User: The target is a bacterial FHA domain-containing protein, possibly just one domain of it, and the binder is a nanobody.

Target: MPENSAFLKGLTPEAKSALGGDMVEIKRFPFRVGRESRMFAPPSPVPDSRRRSDSTPNNDLYLIELGPLLNVSRVHFLIDRQVSGYLLVDRGSACGTLVEGEHVGERKKGGSRPLHHSDVIIVGTSESRYVFKFLILDKP

Starting nanobody: QVQLQESGGGLVQAGGSLRLSCAASGSISSTNSMGWYRQAPGKQREFVAISLSEGADDAGSVKGRFTISRDNAKNTVYLQMNSLEPEDTAVYYCNVIVSLKNYWGQGTQVTVSA

Structure prediction before any mutation:
Amino acid sequence: MPENSAFLKGLTPEAKSALGGDMVEIKRFPFRVGRESRMFAPPSPVPDSRRRSDSTPNNDLYLIELGPLLNVSRVHFLIDRQVSGYLLVDRGSACGTLVEGEHVGERKKGGSRPLHHSDVIIVGTSESRYVFKFLILDKP
Amino acid sequence: QVQLQESGGGLVQAGGSLRLSCAASGSISSTNSMGWYRQAPGKQREFVAISLSEGADDAGSVKGRFTISRDNAKNTVYLQMNSLEPEDTAVYYCNVIVSLKNYWGQGTQVTVSA
Repeated sequence: MPENSAFLKGLTPEAKSALGGDMVEIKRFPFRVGRESRMFAPPSPVPDSRRRSDSTPNNDLYLIELGPLLNVSRVHFLIDRQVSGYLLVDRGSACGTLVEGEHVGERKKGGSRPLHHSDVIIVGTSESRYVFKFLILDKP
Repeated sequence: QVQLQESGGGLVQAGGSLRLSCAASGSISSTNSMGWYRQAPGKQREFVAISLSEGADDAGSVKGRFTISRDNAKNTVYLQMNSLEPEDTAVYYCNVIVSLKNYWGQGTQVTVSA
């Protein structure tokens, strides 16, 4: 039985926009985060043969990235709740996930580490626009 | 102390299938995450799949071909590998996370011939 609630707080405008506000409670675990699939957008001269992969990403939070430099993979990371605490798992992302400056994953390596109250999560490299703070608050 | 024992690796022709197993023993609970990683010669370790407290997740590169499953009564995780390709050749490592610490098996070799 959990005696606390977990939240994500957006620390950047892009993160807040993705959350639909400053902060959101994580009510179900695992909580999956990844990039929204991009459609080939006109008026590019690139052929319209590109589409979403044969598998649709399964995320609880979708992040939007436009332009040529992508930090966020469609399957990026998740947060899971365990008896001993919270765990962040990088799901084999290309650019990795930074937690309190520690690299988790990158180049499909994946990996996991503990996630503590007030840990800062950067989705991708240090240049990512998606920065969150993980909060654990006691239940009343 | 957690001990992991992988099995089920071997040589298979392209297009074939294998099922890997990893049995965990010691201080482990059905809620601990168990997963698979792989490392091909000269490459860094790559995430393959993980079985979580509820549900599972896998890497995009193996989605649709590999399926992770778990028998909680036996603390054993399985990786069903279908439509194997030479690029899947690697040592496959089992991983479990107990008390937020990672434990690793010794690995099992999978070789996919053309």

What is the site like?

Reply: It spans strands and adjoining loops. The target offers hydrophobic side chains such as Leu78, Leu87 and Pro114 alongside charged ones such as Arg32, Asp80 and Arg91. Numbering is sequential along each chain, with no antibody scheme. All structures and outcomes here are computed, not measured.

User: Taking the starting nanobody as the parent, does D57Y sacrifice binding strength?

Reply: Yes, predicted strength falls sharply. Asp57, in CDR2, forms salt bridges with the target's Arg32 and Arg91 and rests against its Leu78. The tyrosine candidate has no reliable pose, so its contacts are unknown, but a bulky, neutral ring probably cannot replace a carboxylate beside those arginines.

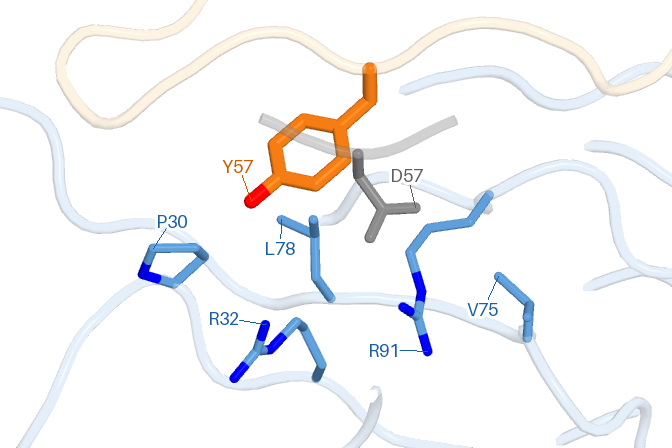
D57Y near target Arg32, Leu78 and Arg91, with the old side chain gray, the new one orange and target residues blue. These views use one predicted model apiece and draw its polar contacts as dashes; only those that persist from model to model count as bonds in the text.

User: How does binding shift, if at all, with L52F?

Reply: It shifts downward in the prediction. Leucine and phenylalanine at this CDR2 position both lie against the target's Pro30, Leu78 and Asp80, but the neighbouring Ser53 loses its hydrogen bonds to Asp80. The larger ring may displace the loop.

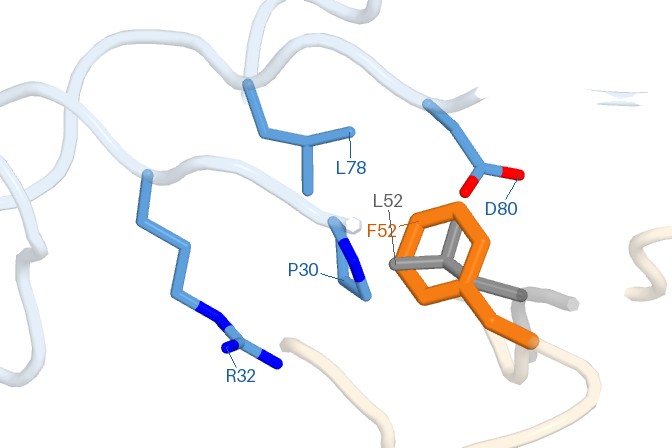
L52F with target Pro30, Arg32, Leu78 and Asp80.

User: Does E54Q weaken binding?

Reply: No, it is predicted to strengthen it, and this candidate becomes the parent. Either side chain at this CDR2 position only grazes the target's Phe29 and Pro30, so contacts don't explain the gain. Removing a negative charge near the target's Asp80 might help.

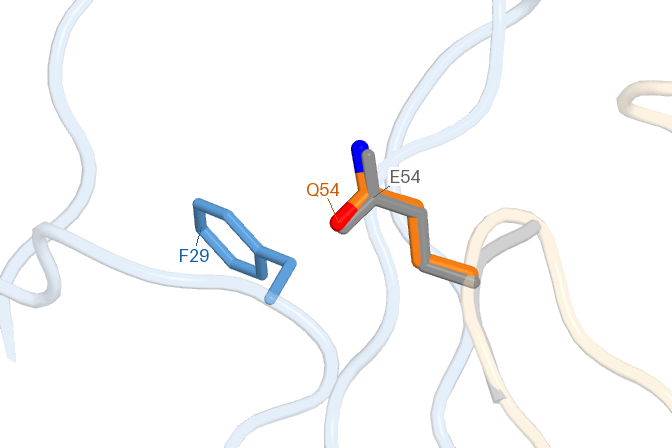
E54Q beside target Phe29.

User: Does D57E cost binding strength?

Reply: Yes, modelled strength declines. Glutamate keeps the salt bridges to the target's Arg32 and Arg91 and the packing against Leu78. Its extra length may fit less comfortably, though the contacts show no difference.

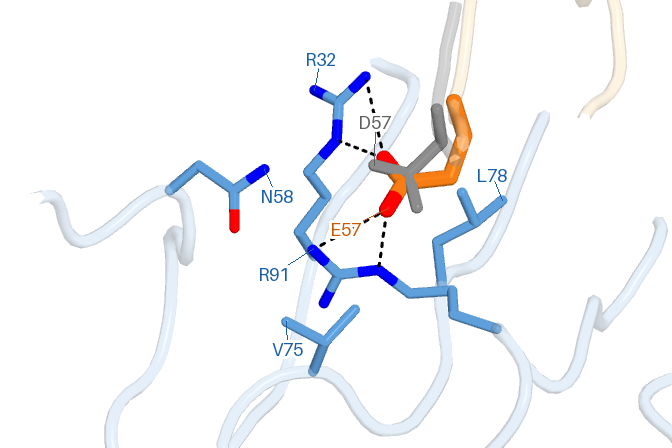
D57E with target Arg32, Leu78 and Arg91.

User: Which way, if any, does L100M move binding?

Reply: Predicted binding moves down. Leu100, in CDR3, nestles against the target's Ser84, Gly85 and Pro114. Methionine keeps Pro114 but trades the Ser84–Gly85 turn for His116, suggesting that an unbranched chain fills this spot less well.

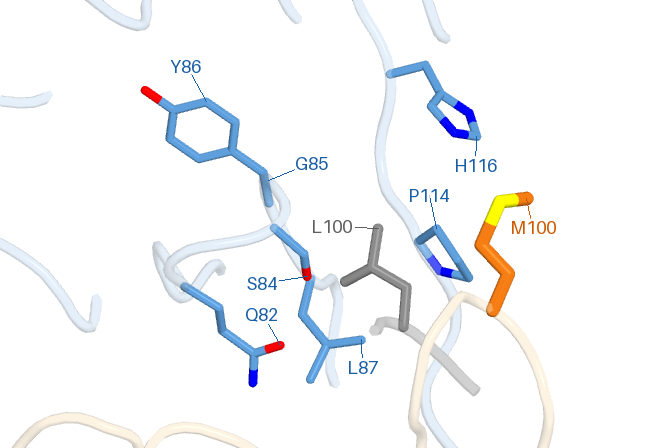
L100M with target Ser84, Gly85, Pro114 and His116.

User: Is binding weaker with L100R?

Reply: Yes, far weaker in the prediction. Arginine retains only the target's Pro114, while the binder's Ile97 slips from target Leu87 to Ser112. A long, charged side chain seems to unsettle CDR3 on a patch that suits leucine.

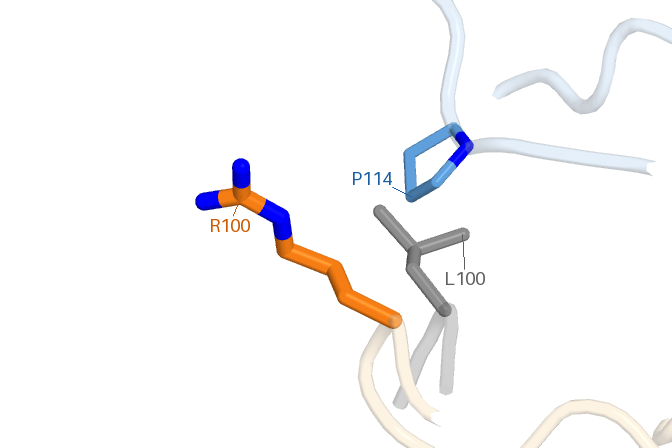
L100R near target Pro114, with the old binder overlaid on the new pose.

User: Does A59E give up binding strength?

Reply: No, predicted strength is about the same, and the parent stays. Ala59, in CDR2, brushes the target's Arg91. Glutamate instead brushes its Asn58 and Val75, making no salt bridge. The binder's Ser53 loses its backbone hydrogen bond to target Asp80, at no apparent net cost.

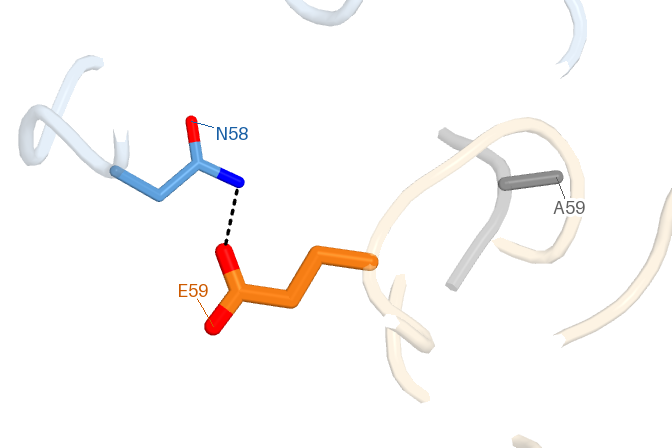
A59E near target Asn58, with the old binder overlaid on the new pose.

User: How does binding respond to N102S?

Reply: Computed binding shifts upward, so the parent now carries E54Q/N102S. Asn102, in CDR3, hydrogen-bonds to the target's Ser112 in the starting design but only skims it once E54Q is present. Serine makes no lasting target contact. The asparagine appears dispensable, though the contacts don't account for the improvement.

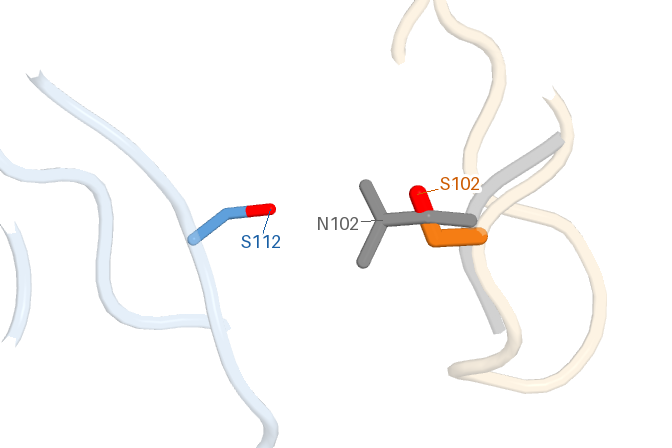
N102S beside target Ser112.

User: Does T31S weaken binding?

Reply: No, predicted binding looks unaffected, and the mutation is not kept. Thr31, in CDR1, lightly touches the target's Gln82 and Val83. Serine does likewise and also grazes Asp80, so threonine's methyl group seems to matter little.

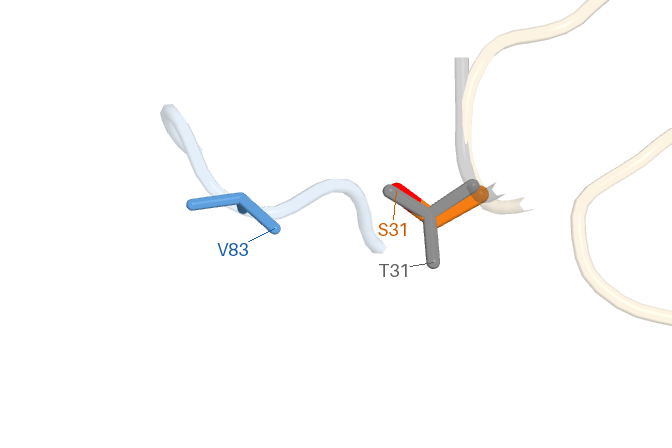
T31S beside target Val83.

User: On the present parent, does D57E sacrifice strength?

Reply: No, this time predicted strength is roughly preserved. Glutamate again pairs with the target's Arg32 and Arg91 and meets its Leu78. Taken together, the comparisons suggest that charge matters most and extra length offers no advantage. Asp57 stays.

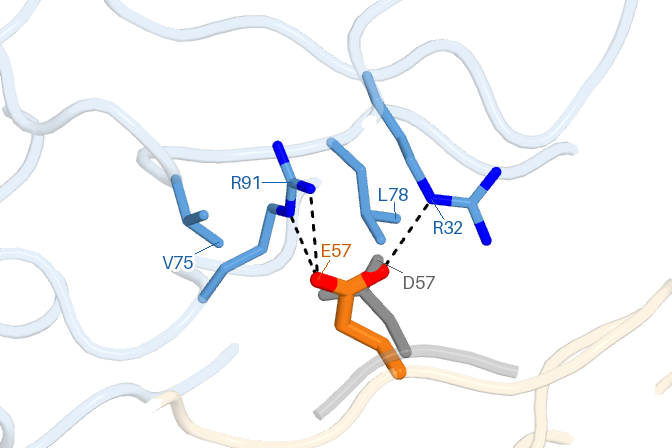
D57E with target Arg32, Val75, Leu78 and Arg91.

User: What shift, if any, comes with L100V?

Reply: A large downward one is predicted. Valine loses the target's Ser84 and Gly85 and scarcely reaches Pro114, probably because it is too short. New contacts elsewhere, including binder Thr31 against target Val83 and a hydrogen bond from binder Ser53 to the target's Arg81 backbone, do not compensate.

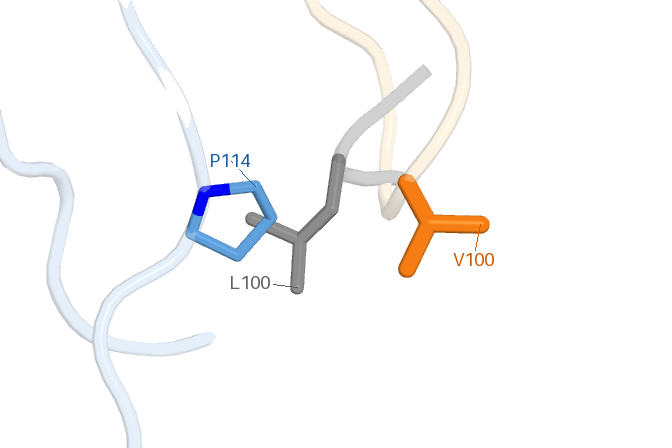
L100V near target Pro114, with the old binder overlaid on the new pose.

User: Does Q54R weaken binding?

Reply: No, modelled binding is about level, and Gln54 stays. Arginine remains at the fringe of the target's Phe29 and Pro30 and also skims its Arg32. Since glutamine and arginine fare alike, shedding glutamate's negative charge may matter more than what replaces it.

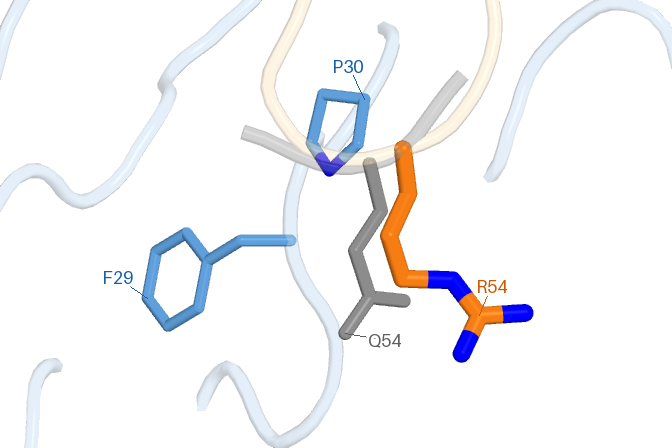
Q54R beside target Phe29 and Pro30.

User: Is strength sacrificed with I97V?

Reply: No, predicted strength improves, and the mutation joins the parent. Both side chains at this CDR3 position sit against the target's Leu87. Valine, a methylene smaller, may let the loop settle more easily, but the unchanged contact cannot confirm that.

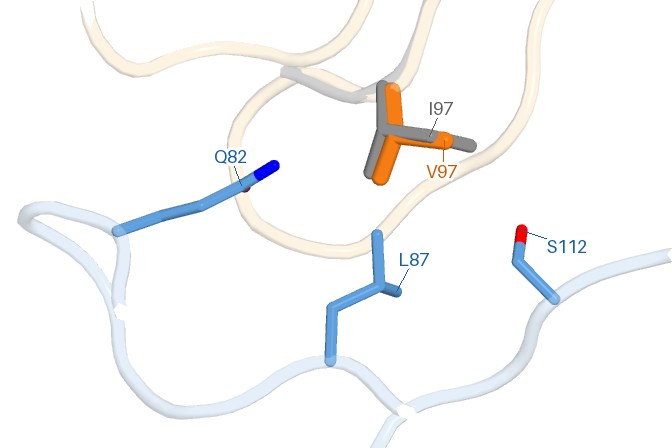
I97V with target Gln82, Leu87 and Ser112.

User: How does binding change, if at all, with L100F?

Reply: It drops steeply in the prediction. Phenylalanine keeps the target's Pro114 but leaves Ser84 and Gly85, and the binder's Val97 loses target Leu87. Binder Ser53 gains a hydrogen bond to the target's Arg81 backbone, but the ring seems too bulky for CDR3 to seat properly.

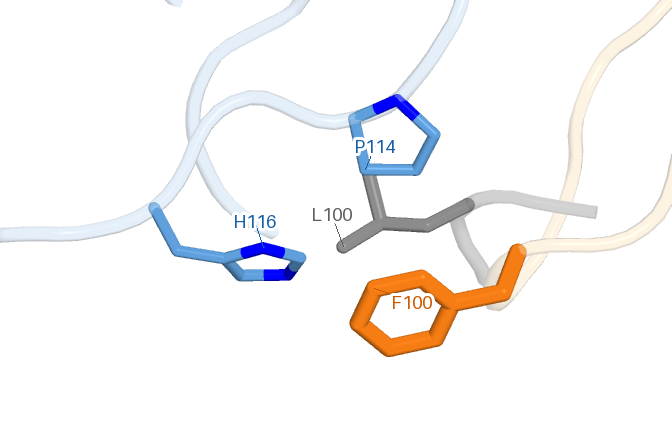
L100F near target Pro114 and His116, with the old binder overlaid on the new pose.

User: Does L100I weaken binding?

Reply: Yes, predicted binding is much weaker. Isoleucine loses the target's Ser84 and Gly85 and hardly meets Pro114, and new hydrogen bonds from binder Ser33 to target Asp80 and Gln82 do not make up for it. It matches leucine in size but, like valine, branches next to the backbone, so shape probably matters as much as hydrophobicity.

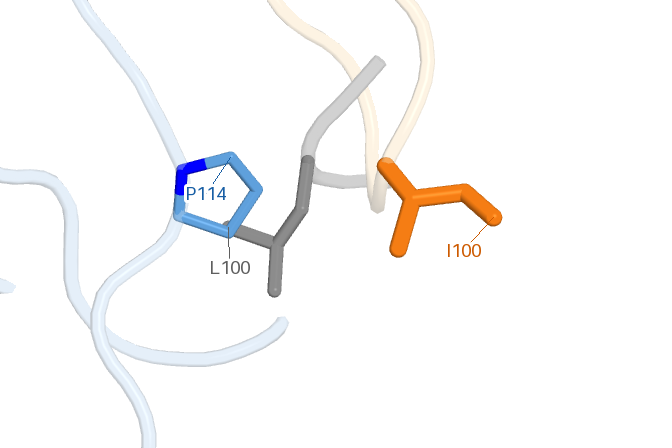
L100I near target Pro114, with the old binder overlaid on the new pose.

User: Does L52I cost binding strength?

Reply: Yes, predicted strength falls. Isoleucine holds the target's Pro30 and Leu78 but no longer presses against Asp80. As with phenylalanine, the binder's fit around Asp80 changes, which suggests leucine's shape suits this position better.

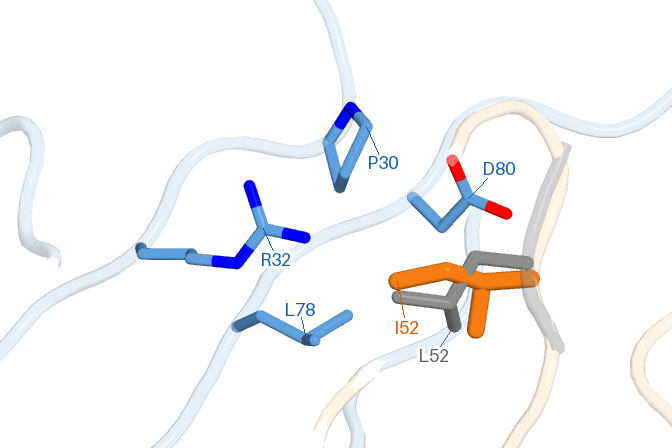
L52I with target Pro30, Arg32, Leu78 and Asp80.

User: Which design is best overall?

Reply: The E54Q/I97V/N102S candidate. It is predicted to bind far better than the starting nanobody, and its interface is modelled with confidence.

Final nanobody: QVQLQESGGGLVQAGGSLRLSCAASGSISSTNSMGWYRQAPGKQREFVAISLSQGADDAGSVKGRFTISRDNAKNTVYLQMNSLEPEDTAVYYCNVVVSLKSYWGQGTQVTVSA

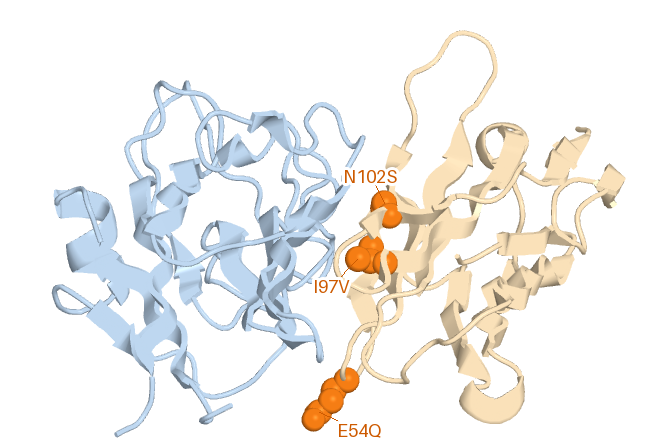
The whole final complex, with the target pale blue, the binder pale orange and the side chains that differ from the start as orange spheres.

User: What does this target want from a binder?

Reply: In CDR2, the predictions favor an acidic residue at 57, with aspartate the safer choice, to pair with the target's Arg32 and Arg91. They favor leucine at 52 against its Pro30, Leu78 and Asp80. Beside these, binder Ser53 hydrogen-bonds to target Asp80, and the Ala56 backbone to target Arg32.

In CDR3, they strongly favor leucine at 100, spanning the target's Ser84, Gly85 and Pro114, and prefer valine to isoleucine at 97 against its Leu87.

The framework also carries part of the modelled interface, although no mutation tests it. The binder's Tyr37, Arg45, Glu46 and Phe47 engage the target loop from Lys108 to Gly111, with Phe47 making backbone hydrogen bonds there and also lying against target Arg91 and Gly92.

At the binder's edges, the predictions favor glutamine or arginine over glutamate at 54 and serine over asparagine at 102, while 31 and 59 tolerate the mutations tried. They argue against aromatic rings at 52, 57 and 100, against methionine or arginine at 100, and against replacing either leucine with a residue that branches next to the backbone.